# Nanobody mutations against a Nitratireductor pacificus TPR protein

The target is a TPR repeat-containing protein from Nitratireductor pacificus.

Target sequence: MMHEELKPTEQAAFDRANRGIELGVDAKHAQSLEEWRAATEIVGSGDVREDLAQWVKSGYGAALYDTGAYAEAIEIALETLQWSEAQRSVLSLLTVARSQLALGYTDAAKPYLQKIHERIGADIYEQFEDDKHATIRSAL

Starting nanobody, numbered sequentially: QVQLVESGGGLVQAGGSLRLSCAASGFTDLDAVMYWYRQAPGKEREWVAAISELFGQTEYADSVKGRFTISRDNAKNTVYLQMNSLKPEDTAVYYCYVYASGQYWGQGTQVTVSA

The predicted pose of the binder on its target:
């Protein structure tokens, strides 16, 4: 299947998001967030592919979590949840669940943890720090 | 379980070519972006190339543009890095990395380019 080429604005957003990924790999989370924010602003200006806009926003939500901006991370990840799940990705679910657990909202996290487990099984435990594993077991 | 297995490294003379492979399994994310990174002894890990299936995009670090080509065989869920016109400064351990639901690294494959 051939893919449509990205328009210049779409390419710019994709390049910024990839820069965000690179910085995140190097644990430079504040710098990573700024690249993701810039990508999100570009796709928010309109007239871009919806799948790119959703993908960029889903990464932005994860980047917000990495900096500790948990409430904002939840807000953004909820906007991309449906699209992310349609891509068979648990990224938005992880962002919501991780952020809710970080805020101490264990009951609110439960349905998201259950959906993550439904999709990836036992691999869910590799996506959370060890001190969250007992909470995850109780939620499932 | 996500697994990434690199192969194809080895010793090659300057000006030569190698093709690296990264066989991926255990994830179904349609929006995954796959990468090659490399790390030379005593140096920081550096990005080399990226491929996005969803967006049909490939990108390269300036140091490898025109010499390296990233590609993907969807039927085999395998990413390739064709490395041509190799230079001694390309000597490194090459790692496959997947940005998906989680961050996954392969164990690496050594590429050594002799003068």
């Amino acid at each position: 299947m051939m893919h449509e080429e990205l328009k210049p604005t779409e390419q710019a957003a994709f390049d910024r998001a990839n820069r965000g990924i690179e910085l995140g790999v190097d644990a430079k989370h504040a710098q990573s967030l700024e690249e993701w924010r810039a990508a999100t602003e570009i796709v928010g200006s309109g007239d871009v592919r919806e799948d790119l806009a959703q993908w960029v926003k889903s990464g932005y939500g994860a980047a917000l979590y990495d900096t500790g901006a948990y409430a904002e991370a939840i807000e953004i990840a909820l906007e991309t949840l449906q699209w992310s799940e349609a891509q068979r990705s648990v990224l938005s679910l992880l962002t919501v669940a991780r952020s809710q657990l970080a805020l101490g909202y264990t009951d609110a996290a439960k349905p998201y943890l259950q959906k993550i487990h439904e999709r990836i099984g036992a691999d869910i435990y590799e996506q959370f720090e060890d001190d969250k594993h007992a909470t995850i077991r109780s939620a499932l | 379980q996500v697994q990434l297995v690199e192969s194809g490294g080895g010793l090659v003379q300057a000006g030569g070519s190698l093709r690296l492979s990264c066989a991926a399994s255990g994830f179904t994310d349609l929006d995954a972006v796959m990468y090659w990174y490399r790390q030379a002894p005593g140096k920081e890990r550096e990005w080399v190339a990226a491929i996005s299936e969803l967006f049909g995009q490939t990108e390269y670090a300036d140091s490898v543009k025109g010499r390296f080509t990233i590609s993907r065989d969807n039927a085999k869920n395998t990413v390739y890095l064709q490395m041509n016109s190799l230079k001694p400064e390309d000597t490194a351990v090459y790692y496959c990395y997947v940005y998906a639901s989680g961050q996954y690294w392969g164990q690496g494959t050594q590429v050594t380019v002799s003068a």

All structures and binding effects here come from modeling and have not been tested experimentally.

## CDR1 and CDR3 around target W55 and V90

The first mutant, V33P in CDR1, is predicted to bind more weakly. Proline still touches target W55, but nanobody L30 loses its backbone hydrogen bond with target Q87. Proline's constrained backbone may shift the loop.

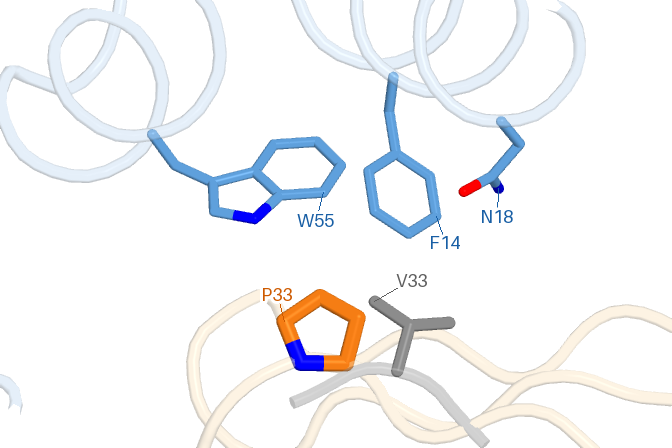
V33P near target F14, N18 and W55, with the old side chain gray, the new one orange and target residues blue. Each close-up shows one of several predicted models, with close polar atoms joined by dashes; a bond that most other predictions lack is treated as absent in the text.

S101R in CDR3 is predicted to be harmful. Serine hydrogen-bonds to the backbone of target V90. Arginine gives that up for a salt bridge with target D123 and contacts with I120 and Q127, apparently a poor trade.

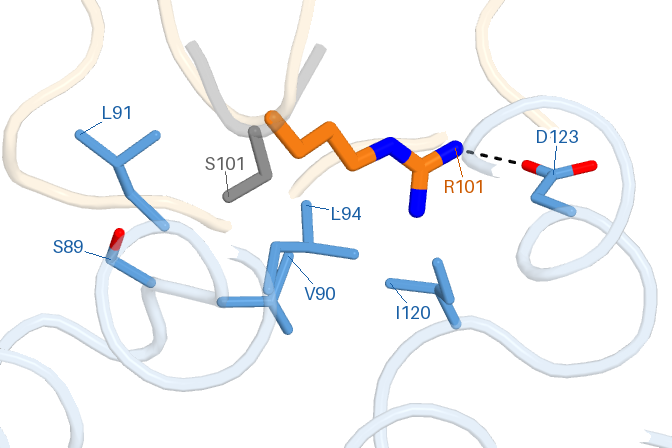
S101R with target S89, V90, I120 and D123.

With Y99W, also in CDR3, predicted binding is improved. Tryptophan keeps tyrosine's contacts with target I21, W36 and W55 and reaches G59 and L91 too. The larger ring probably fills this hydrophobic patch more completely. This mutant becomes the working design.

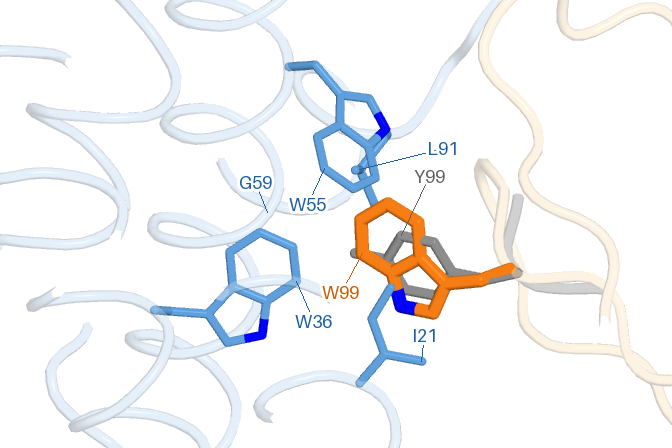
Y99W among target I21, W36, W55, G59 and L91.

## CDR2 and the CDR3 loop

The CDR2 pair L54N and G56D reduces predicted binding. Asparagine loses leucine's contact with target W83, while aspartate, like glycine before it, only grazes target H3. Nanobody S101 also loses hydrogen bonds. Lost hydrophobic contact is a plausible cause, but the two mutations cannot be separated.

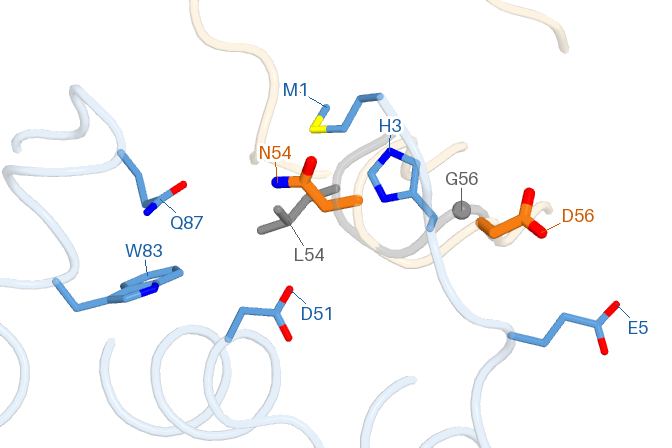
L54N and G56D near target H3, D51, W83 and Q87.

S101R, now alongside W99, is predicted to be very harmful. In the working design, serine hydrogen-bonds to target S89 and the backbone of V90 and L91. Arginine leaves that segment for R119 and I120, suggesting it is too long for serine's spot.

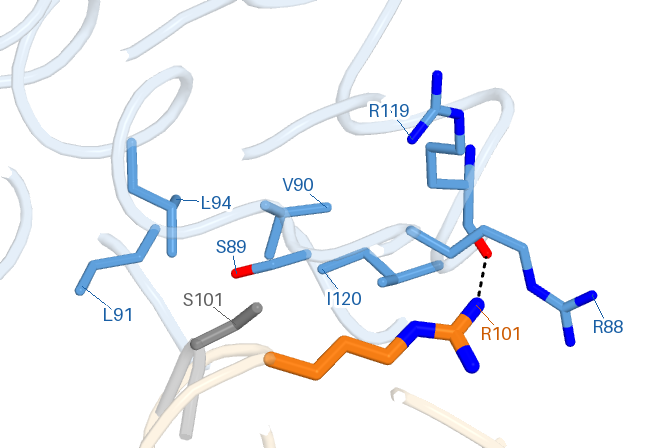
S101R with target S89, V90, L91, R119 and I120.

L54F in CDR2 leaves predicted binding essentially unchanged. Phenylalanine keeps the contact with target W83 and adds D51 and Q87, but loses a backbone hydrogen bond to R49. Either hydrophobic residue seems to serve, and the working design keeps leucine.

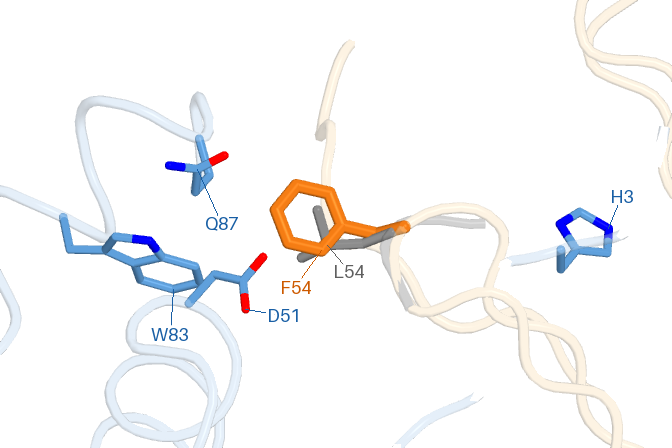
L54F beside target D51, W83 and Q87.

Combining F55Y in CDR2 with S101D in CDR3 greatly reduces predicted binding. The model cannot place this mutant reliably, so there are no new contacts to read. Nanobody F55 normally nestles among target F14, D51, L52 and W55. An added hydroxyl there or a charge at 101 could be responsible.

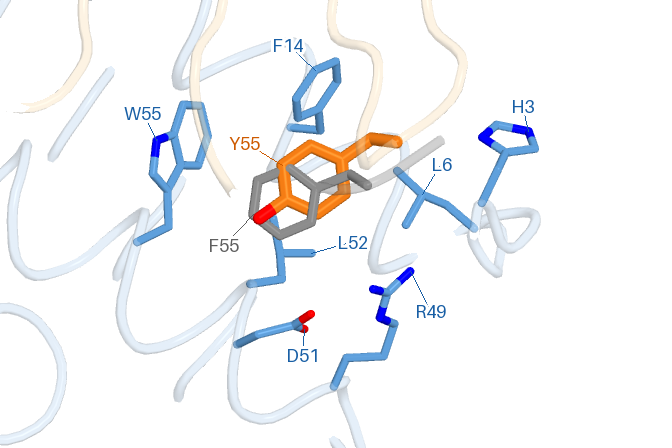
F55Y near target F14, D51, L52 and W55.

Y104G in CDR3 is predicted to be harmless. Tyrosine's hydrogen bond to target Q127 disappears and glycine makes no lasting contact, so that bond appears dispensable. The working design retains Y104.

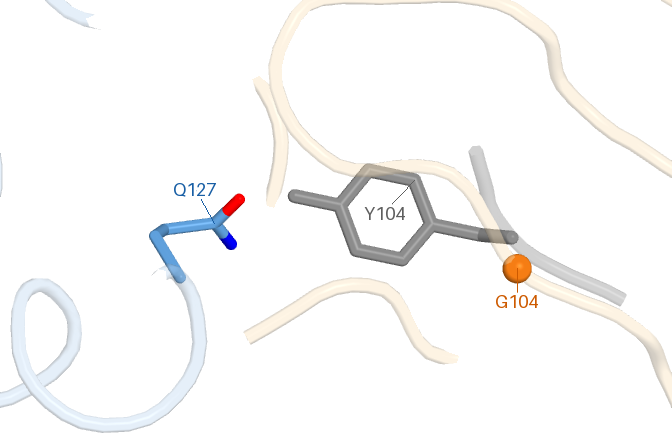
Y104G beside target Q127.

The CDR3 mutant S101E is predicted to bind more weakly. Glutamate loses serine's hydrogen bonds and only brushes target R88, S89, V90 and I120, while nanobody L30 lets go of target Q87. Since arginine also fares badly, a long side chain of either charge seems unwelcome.

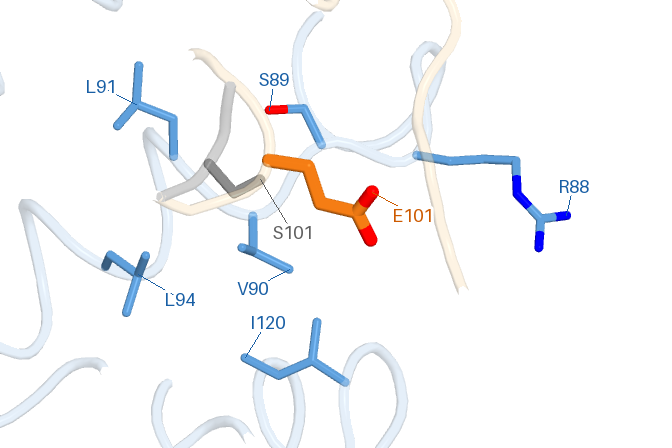
S101E near target R88, S89, V90 and I120.

## CDR1 by target W83, and the surrounding loops

D31Q in CDR1 is predicted to be helpful. Aspartate lies against target W55, W83 and Q87. Glutamine keeps those contacts, reaches L91 and hydrogen-bonds to S58, S84 and S89. A neutral residue may suit these aromatic and polar surroundings better than a carboxylate, which is costly to pull out of water. Q31 joins W99 in the working design.

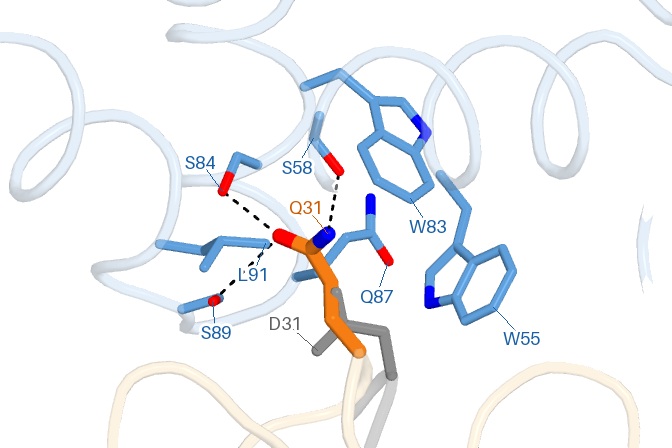
D31Q among target W55, S58, W83, S84, Q87 and S89.

For Y104L in CDR3, predicted binding is sharply reduced. Tyrosine by now only skims target Q127, and leucine has no persistent contact. The contacts do not explain this, especially as glycine was tolerated in the earlier working design.

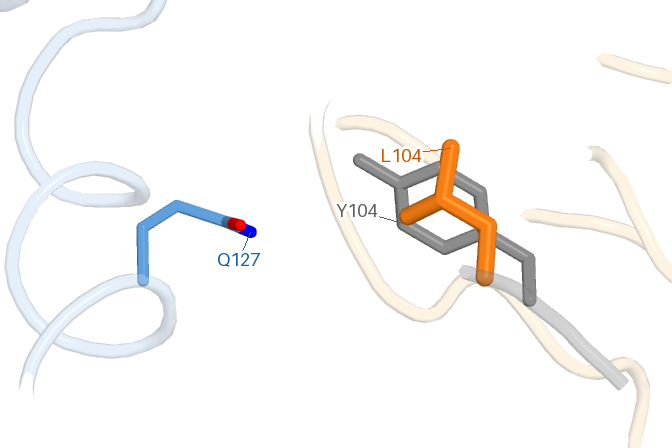
Y104L beside target Q127.

D29N in CDR1 together with F55W in CDR2 is predicted to bind far more weakly. No dependable bound structure emerges. Beforehand, nanobody D29 hydrogen-bonds to target S89, and F55 sits by target F14, L52 and W55. Tryptophan might crowd that site, though neither mutation is tested alone.

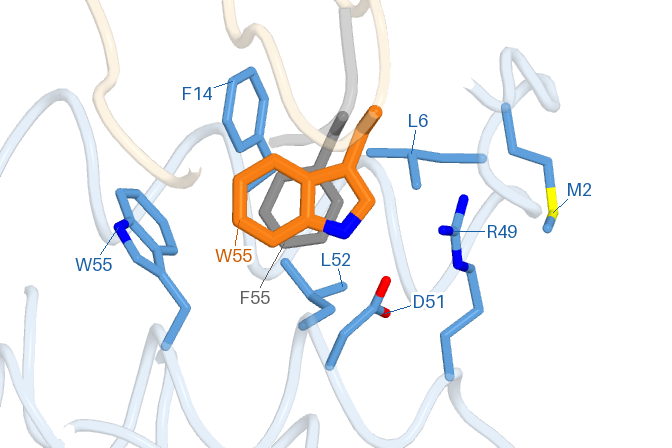
Nanobody F55W near target F14, D51, L52 and W55.

S52K in CDR2 is predicted to be very harmful. Lysine touches target F14 just as serine does, but over in CDR3, S101 loses its hydrogen bonds to target S89, V90 and L91. Accommodating a long, charged side chain beside F14 may tilt the whole nanobody.

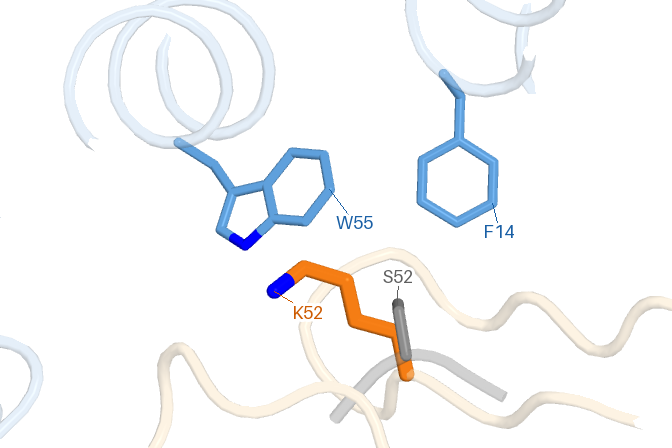
S52K near target F14 and W55.

## CDR3 and CDR1 along target S89 to L91

The CDR3 double mutant A100G and S101G is predicted to bind more tightly. Position 100 only grazes target L91 before and after, and G101 swaps serine's hydrogen bonds for light contact with S89, V90, L91 and L94. Elsewhere, nanobody V2 gains a backbone hydrogen bond to target D123, and F55 reaches R49.

Serine's bonds therefore seem replaceable. Small, flexible residues may let the loop settle more comfortably, though neither glycine can be credited alone. Both enter the working design.

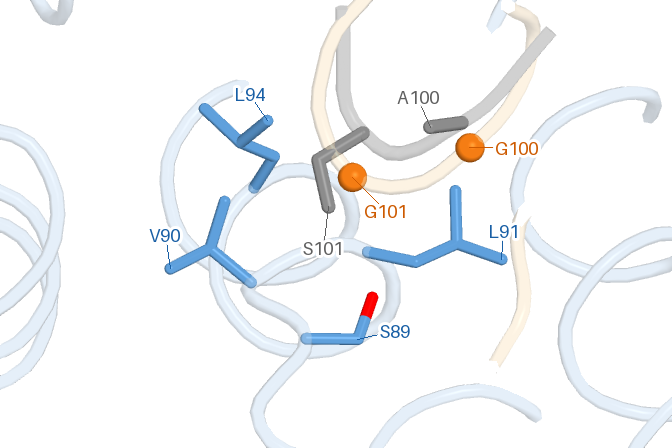
A100G and S101G near target S89, V90, L91 and L94.

With Q31S in CDR1, predicted binding is about the same. Serine keeps the backbone hydrogen bond to target W55 and touches W83 and Q87, but loses glutamine's bonds to S58, S84 and S89. The earlier gain from D31Q may thus owe more to removing the charge than to adding those bonds. The working design keeps Q31.

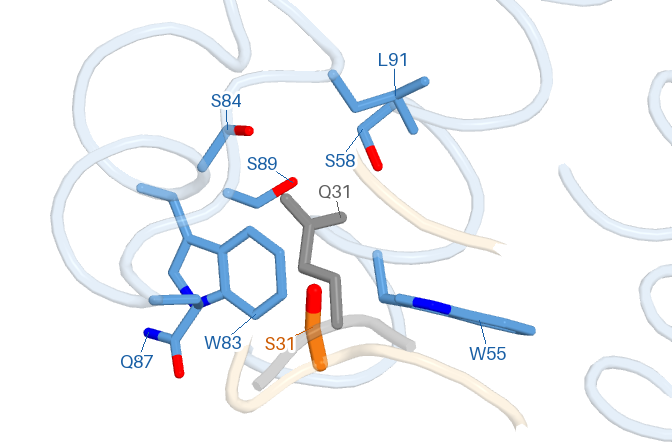
Q31S among target W55, S58, W83, S84, Q87 and S89.

## The whole interface

The best design carries D31Q, Y99W, A100G and S101G. It is predicted to bind much more tightly than the starting nanobody, with a confidently modeled interface.

Final sequence: QVQLVESGGGLVQAGGSLRLSCAASGFTDLQAVMYWYRQAPGKEREWVAAISELFGQTEYADSVKGRFTISRDNAKNTVYLQMNSLKPEDTAVYYCYVWGGGQYWGQGTQVTVSA

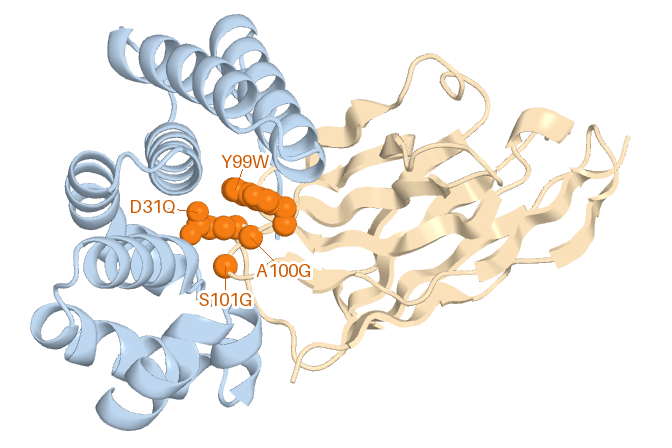
The final complex, with the target pale blue, the nanobody pale orange and side chains that differ from the start as orange spheres.

The predictions favor aromatic residues on both sides of target W55: tryptophan at nanobody position 99, against target I21, W36 and L91, and phenylalanine at 55, beside target F14 and L52. The case for F55 is less certain, since it was only replaced in double mutants. Nanobody Y35, Y37, W47, Y97 and W105 cover the target helix from N18 to V25, but were never varied.

Near target W83, the models favor a neutral polar residue at nanobody position 31 and accept leucine or phenylalanine at 54. Along target S89 to L91, they prefer small, uncharged residues, with glycines at both 100 and 101 doing best.

They disfavor proline at 33, lysine at 52, long charged side chains at 101, the N54 and D56 pairing and, for unclear reasons, leucine at 104. On this target, fit and avoiding misplaced charge appear to matter more to predicted binding than extra hydrogen bonds or a salt bridge.